Interviewer: The target is an MmcQ/YjbR family DNA-binding protein from Pandoraea: MPSTISNSLLWIFEPLENDETFIPRKMFGADVAYVHGEQCLAVIDRDAPWDGLLVCTSREHHASLMGEMPVLRPHPVLGKWLYLPQSEAEFESVARHLTARVLAGDPRIGVEPKPRKPRKPRQPGK

The starting antibody Fv, numbered sequentially along each chain, is: VH: QVQLQESGPGLVKPSETLSLTCTVSGGSNDLVFWSWVRQPPGKGLEWIGYIYEDGRARYNPSLKSRLTISVDMSKSQFSLTLSSATAADTAVYYCARTQQGRRARLIDYWGQGTLVTVSS VL: DIVMTQSPLSLPVTPGEPASISCRSSQSLLYANGNSYLAWYLQKPGQSPQLLIYLASNRASGVPDRFSGSGSGTDFTLKISRVEAEDVGVYYCMQTLRSPYTFGQGTRLEIK

Modelled complex:
């Protein structure tokens, strides 16, 4: 079995781990945080622009969020979401602020997840 | 349609471990927790705990020291063990599905329940 | 723990009359998204509980419109506009804002 790729940014989710509604999921090289049934944050530890924190949001909230945290910018590929590059000098402090906003239920953060297909049963004896 | 069925011994001796399994059939949803609830005869409902498919569980603090909930994804099953059983653990035990969606956080499916009696 | 308190605990009703059940929580069930995480269940004699109302006021699929829920924060009410014989059983409110999830004591509805 291939080794699990470690995500060096999982520490960002540590404040969320005591929230009962927190569900972490691994998705295509990213780790995603769900809180209160919404997809809120993703952390990715690859090459730019996939190196840092994604804020799951909608365009209507961009001006407000970027006004509060000027280092955030629309992600160059997932433009509805905001992006905090790991290279930012303020990376840790802004990431901690974002997890605090998520824990407070900030309505600007979180998108409804798409339904996933029903999980298939595993083969017997495997 | 999701169906839940409890199984396990109906009689447990004091000080022994109460053990139950819930078998899940039918479709599943991404953001559900698999839950246990109990009801002593003639009394109200008590939430025991839940588990998510990745093994993260939460327990009622009143039972936490004796309680383990586990999940076996390959069998579509989750289970309950409650060690050091006493007569106070006599109850109908329900397995249940808890939705954790933004628009609904609730138990939407219940098993039929199984009575476990703790007695000599 | 969030304590849920129901009243009355026993509710005898003449068929065709309305019924009202109160549920109060020791802490607000209101979340930042505007929802109150309060559900109502009916447990008919010899059966598992069944969902009636979720998020304080939404009827579950298949629940007759004579059932309605209202309230927000800490005070909630379940109303049955005209009680029928099939409504006999124990009604529970339940909060799902924070674990441990907790139920009210139950309200036994009986037909006179």
């Amino acid at each position: 079995m291939p080794s699990t790729i470690s995500n060096s940014l999982l520490w960002i989710f540590e404040p969320l781990e005591n929230d009962e509604t927190f569900i972490p999921r691994k998705m295509f090289g990213a780790d995603v945080a769900y809180v209160h049934g919404e997809q809120c944050l993703a952390v990715i530890d690859r090459d730019a622009p996939w190196d840092g924190l994604l804020v799951c949001t909608s365009r209507e909230h961009h001006a407000s969020l970027m006004g509060e945290m000027p280092v955030l910018r629309p992600h160059p590929v997932l433009g509805k979401w905001l992006y905090l590059p790991q290279s930012e000098a303020e990376f840790e402090s802004v990431a901690r602020h974002l997890t605090a906003r998520v824990l407070a239920g900030d309505p600007r953060i979180g998108v409804e997840p798409k339904p996933r297909k029903p999980r298939k049963p595993r083969q017997p004896g495997k | 349609q999701v169906q839940l069925q409890e199984s396990g011994p109906g009689l447990v001796k004091p000080s022994e471990t109460l053990s139950l399994t819930c078998t899940v059939s039918g479709g599943s949803n991404d953001l559900v927790f698999w839950s246990w609830v109990r009801q002593p005869p003639g009394k109200g409902l008590e939430w025991i705990g839940y588990i998510y498919e990745d093994g993260r569980a939460r327990y009622n603090p009143s039972l936490k020291s004796r309680l383990t909930i586990s999940v076996d994804m390959s069998k579509s099953q989750f289970s309950l063990t409650l060690s050091s059983a006493t007569a106070a653990d006599t109850a109908v035990y329900y397995c249940a599905r808890t939705q954790q969606g933004r628009r609904a956080r609730l138990i939407d499916y219940w098993g039929q329940g199984t009575l476990v009696t703790v007695s000599s | 723990d969030i304590v849920m308190t129901q009243s009355p605990l026993s509710l005898p009703v003449t068929p065709g009359e309305p019924a009202s059940i109160s549920c109060r929580s020791s802490q607000s069930l209101l979340y930042a998204n505007g929802n109150s995480y309060l559900a109502w269940y009916l447990q008919k004699p010899g059966q598992s509980p069944q969902l009636l109302i979720y998020l304080a006021s939404n009827r579950a699929s298949g629940v007759p419109d004579r059932f309605s829920g209202s309230g927000s924060g800490t005070d909630f009410t379940l109303k049955i506009s005209r009680v029928e014989a099939e409504d006999v059983g124990v009604y529970y409110c339940m909060q799902t804002l924070r674990s441990p999830y907790t139920f009210g004591q139950g309200t036994r509805l009986e037909i006179k």

Designer: Every structure and binding outcome here is a computational prediction, not an assay result.

Interviewer: The first step is light A32L+L97R. Light A32 rests against target G105, and light L97 grazes target E20. How would you characterise the outcome?

Designer: Predicted binding is impaired, so the starting design remains the reference, our best so far. No reliable pose emerges to explain why.

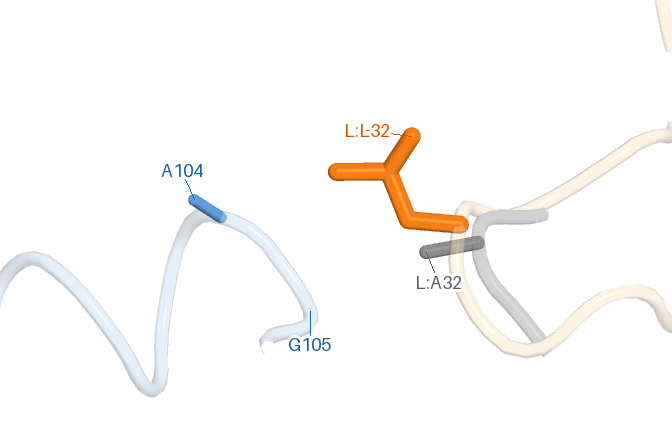
Light A32L near target A104 and G105, with the old side chain gray, the new orange and target residues blue. These views use one predicted model apiece and draw its polar contacts as dashes; the text follows the consensus of the predictions, so the two can differ.

Interviewer: Heavy R102N replaces an arginine salt-bridged to target E38. Is binding increased, decreased or unchanged?

Designer: Increased, in the model, and this becomes the reference. The asparagine only brushes target G37 and E112, while heavy R103 takes over the bridge. That neighbour may be better placed to meet the acid.

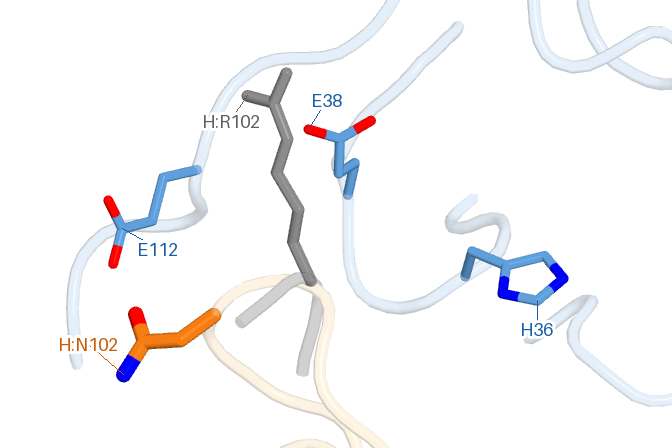
Heavy R102N with target H36, E38 and E112.

Interviewer: Heavy R103Q replaces that new partner of target E38. Does it favour binding or disfavour it?

Designer: It is predicted to disfavour it. Glutamine still hydrogen-bonds to E38 but cannot form a salt bridge, suggesting that charge is part of arginine's contribution.

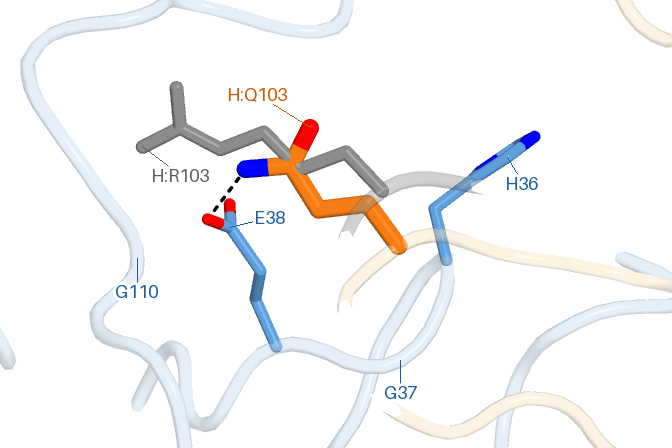
Heavy R103Q with target H36, G37 and E38.

Interviewer: In heavy R105T + light Y37T, the outgoing arginine skims target T21, and the tyrosine packs and hydrogen-bonds with target H36. Does this variant lose affinity?

Designer: No, predicted affinity is about preserved, and the reference stays. The pose shifts, with both threonines making only faint contact. Heavy Q100 gains packing with target T21, perhaps offsetting heavy Y50's lost bond to target E20.

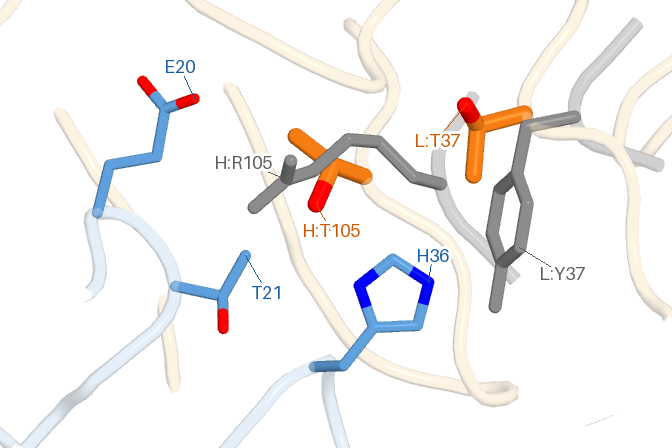
Heavy R105T + light Y37T with target E20, T21 and H36.

Interviewer: Light Y37A alone removes the same ring from target H36. What is the outcome?

Designer: Computed binding is greatly impaired, with no dependable pose. Alanine may be too small to support this contact, though the threonine variant shows that a ring is not always required.

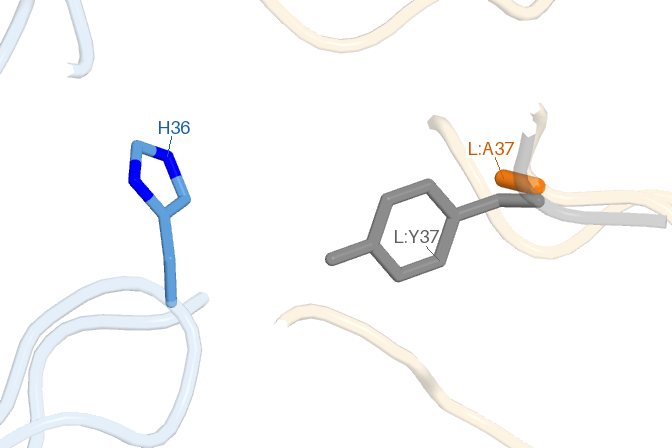
Light Y37A beside target H36.

Interviewer: Light Y37S+S99T changes that tyrosine and a serine hydrogen-bonded to target E20. How do you classify the effect?

Designer: Predicted binding is sharply decreased, and the pose is uncertain. That fits a very small residue being unsuitable at light 37, but either change could be responsible.

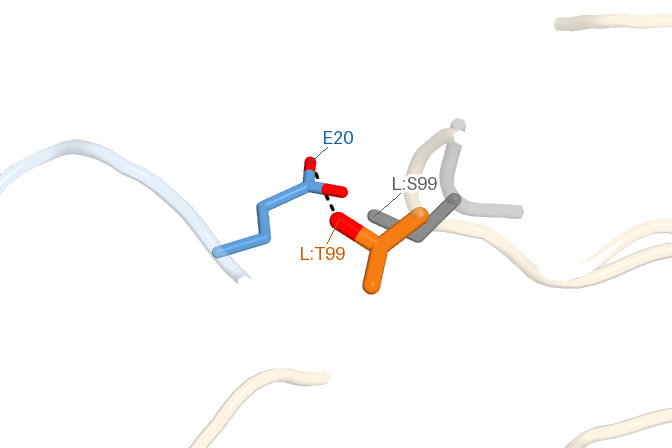
Light S99T beside target E20.

Interviewer: Heavy R56Q replaces an arginine that hydrogen-bonds to the backbone of target F22. Is binding favoured?

Designer: It is strongly disfavoured in the prediction. There is no trustworthy pose to inspect, but the shorter, neutral glutamine may fail to hold that backbone.

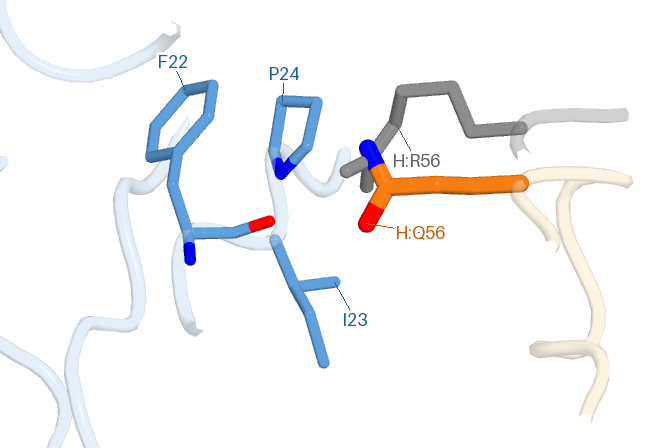
Heavy R56Q with target F22, I23 and P24.

Interviewer: In heavy G101R + light A32G, the original glycine has no steady contact, and the alanine sits against target G105. Is affinity lost?

Designer: No, predicted affinity rises, and both changes enter the reference. Heavy R101 hydrogen-bonds to the backbone of target P113, while light G32 skims target A104, G105 and P107. Light Y31 and N33 gain bonds to the target backbone at L103 and G105, and heavy R105 bridges to target E20. Added reach or a closer-fitting light loop could explain it, but neither change is isolated.

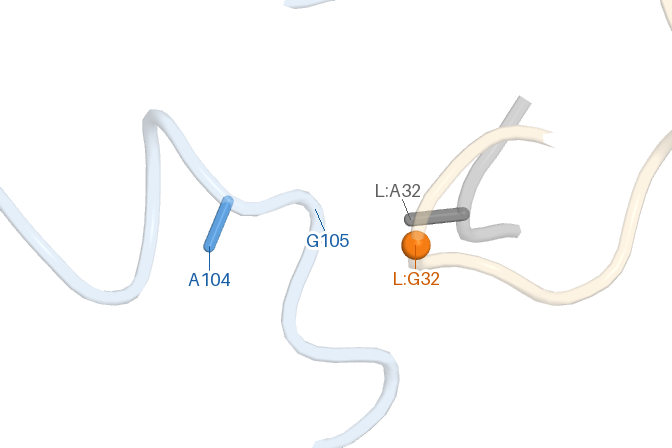
Light A32G with target A104 and G105.

Interviewer: Heavy R58Y replaces an arginine that bonds to target N18's backbone and lies against target E20. How does binding fare?

Designer: Modelled binding improves, so tyrosine is carried forward. It keeps the E20 packing without the N18 bond, and light Y31 and Y101 lose hydrogen bonds too. The contacts don't explain the gain.

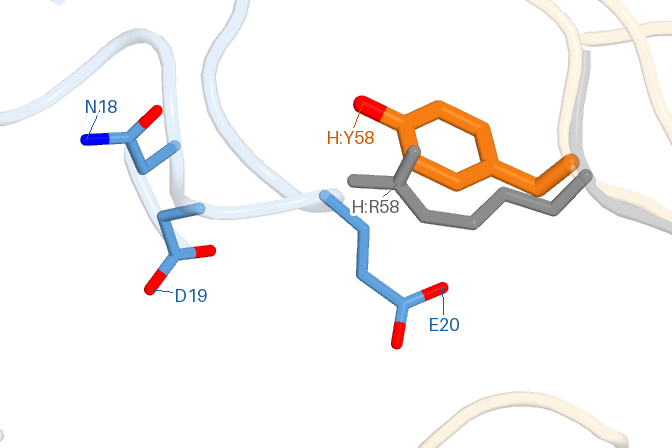
Heavy R58Y with target N18, D19 and E20.

Interviewer: Heavy S28Q lengthens a residue that just reaches target R116. Is binding up, down or unchanged?

Designer: Essentially unchanged in the model, so serine stays. Glutamine also only grazes R116, suggesting a peripheral position.

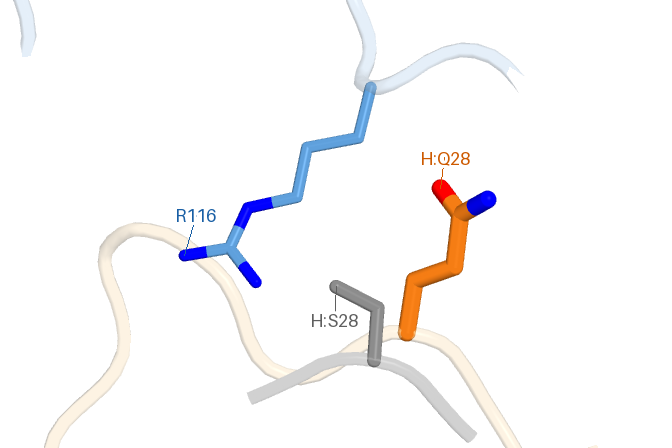
Heavy S28Q beside target R116.

Interviewer: In heavy L31Y+Q100S, the leucine nestles against target I23, Y34 and P113, and the glutamine against target G37. Does the pair favour binding or disfavour it?

Designer: The prediction is that it disfavours it. Tyrosine hydrogen-bonds to target Y34 and trades P113 for R25, serine makes only glancing contacts, and heavy Y52 loses its bond to target E20's backbone. The losses may outweigh the gains, though I can't separate the two changes.

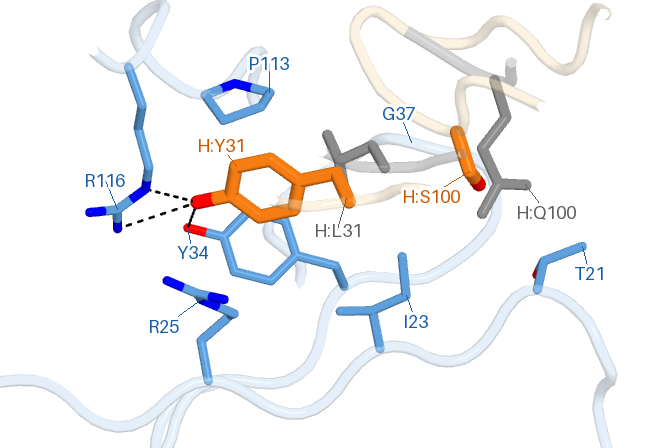
Heavy L31Y+Q100S with target I23, R25, Y34, G37 and P113.

Interviewer: Light Y31H swaps a ring lying against target H36 and G105. Does it cost affinity?

Designer: No, it gains predicted affinity and becomes the reference. The histidine packs and hydrogen-bonds with target H36. Heavy R103 gains packing and a backbone bond there, while light Y37 loses its packing. The smaller polar ring may let the loops settle better around H36.

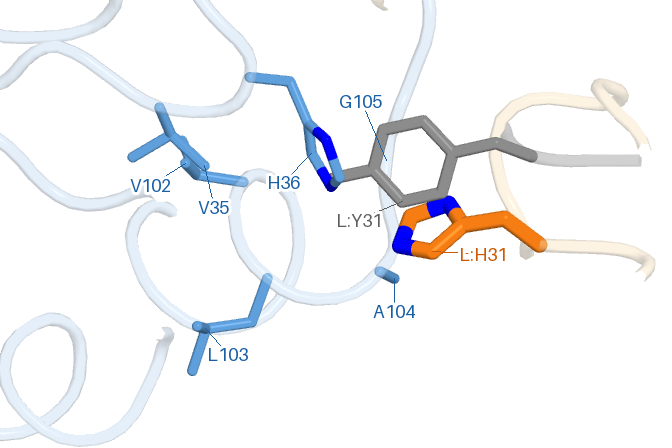
Light Y31H with target H36, L103 and G105.

Interviewer: Heavy E53D shortens an acid in faint contact with target R116. How would you characterise that?

Designer: Computed binding is about the same, and the reference stands. Aspartate has no steady contact, so the original one probably contributes little.

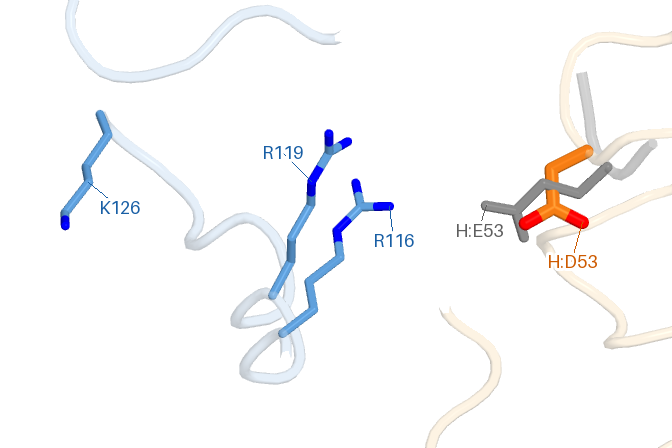
Heavy E53D with target R116, R119 and K126.

Interviewer: Consider heavy Y50R+R103K. The tyrosine hydrogen-bonds to target E20. Heavy R103 now bridges to target E38 and bonds to the target backbone at H36, G105, D106 and I109. Does binding increase or decrease?

Designer: It is predicted to decrease. The pose shifts, and although heavy R50 forms a salt bridge with E20, lysine merely packs against E38. Charge alone may not replace arginine's branched hydrogen-bonding group, but the accompanying change clouds that inference.

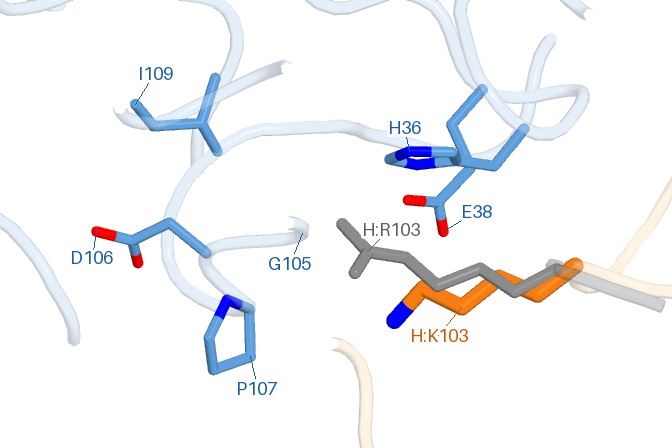
Heavy R103K with target H36, E38, G105, D106 and I109.

Interviewer: In heavy G26F + light Y37F, the glycine brushes target G125 and K126, and the tyrosine now only skims target H36. Is that favourable for binding?

Designer: Unfavourable, by prediction. Heavy F26 finds no stable partner. Light F37 packs against H36, but heavy R103 loses its bonds to the target backbone at H36, G105 and D106. Either change might disturb that network.

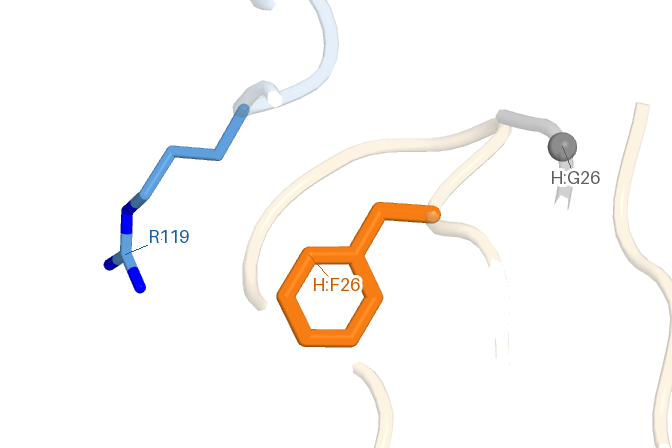
Heavy G26F near target R119, with the old binder laid onto the new pose.

Interviewer: Heavy R103H alone replaces the arginine holding target E38 and those backbone groups. Does the variant lose affinity?

Designer: Yes, predicted affinity is lost. Histidine packs and hydrogen-bonds with E38, but the salt bridge and backbone bonds disappear. Together with glutamine and lysine, this suggests the site needs arginine's combination of charge, reach and hydrogen-bond donors.

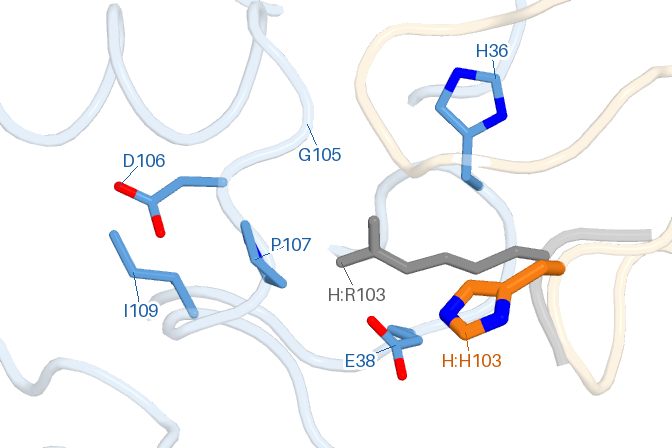
Heavy R103H with target H36, E38, G105, D106 and I109.

Interviewer: Light Y101F removes the hydroxyl from a ring now hardly touching target E20. What is the binding outcome?

Designer: Roughly unchanged in the model, so it isn't kept. Phenylalanine grazes E20 too, suggesting the hydroxyl is dispensable here. Light Y37 regains packing with target H36, while heavy R103 and light H31 lose bonds to target D106 and H36, respectively.

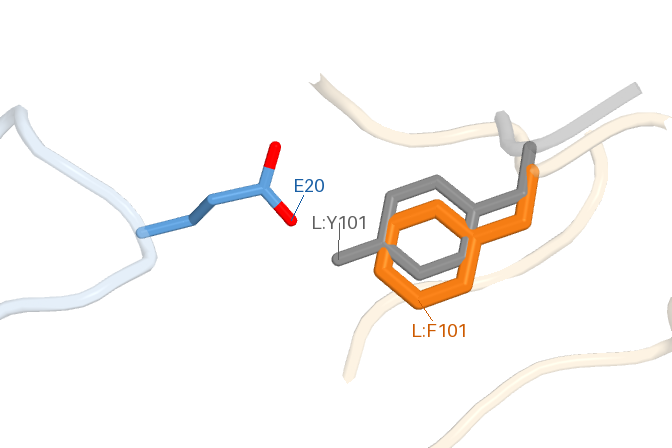
Light Y101F beside target E20.

Interviewer: Which design is best overall?

Designer: The one carrying heavy R58Y+G101R+R102N and light Y31H+A32G. It is predicted to bind far better than the start, with moderate confidence in its interface: VH: QVQLQESGPGLVKPSETLSLTCTVSGGSNDLVFWSWVRQPPGKGLEWIGYIYEDGRAYYNPSLKSRLTISVDMSKSQFSLTLSSATAADTAVYYCARTQQRNRARLIDYWGQGTLVTVSS VL: DIVMTQSPLSLPVTPGEPASISCRSSQSLLHGNGNSYLAWYLQKPGQSPQLLIYLASNRASGVPDRFSGSGSGTDFTLKISRVEAEDVGVYYCMQTLRSPYTFGQGTRLEIK

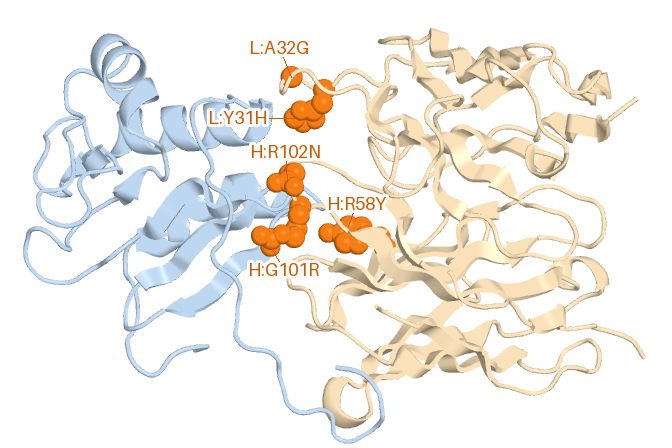
The final complex, with the target pale blue, the binder pale orange and side chains differing from the start as orange spheres.

Interviewer: What does this target want from a binder?

Designer: The predictions favour arginine at heavy 103, pairing with target E38 and nearby backbone, and at heavy 56, reaching target F22's backbone. They prefer asparagine to arginine at heavy 102, tyrosine at heavy 58 against target E20, and histidine at light 31 against target H36. Heavy R101 and light G32 are supported only as a pair.

The modelled interface also uses heavy Y50, heavy Y52 and light S99 to hydrogen-bond with target E20, heavy L31 to pack against target Y34, and acidic heavy D30 to meet target R25 and R116, though none is changed alone.

The predictions argue against replacing heavy R56 or R103, or cutting light 37 down to alanine. Pairs that add bulk at heavy 31 or light 32 also fare worse, while changes on the fringe, at heavy 28 and 53, make little difference.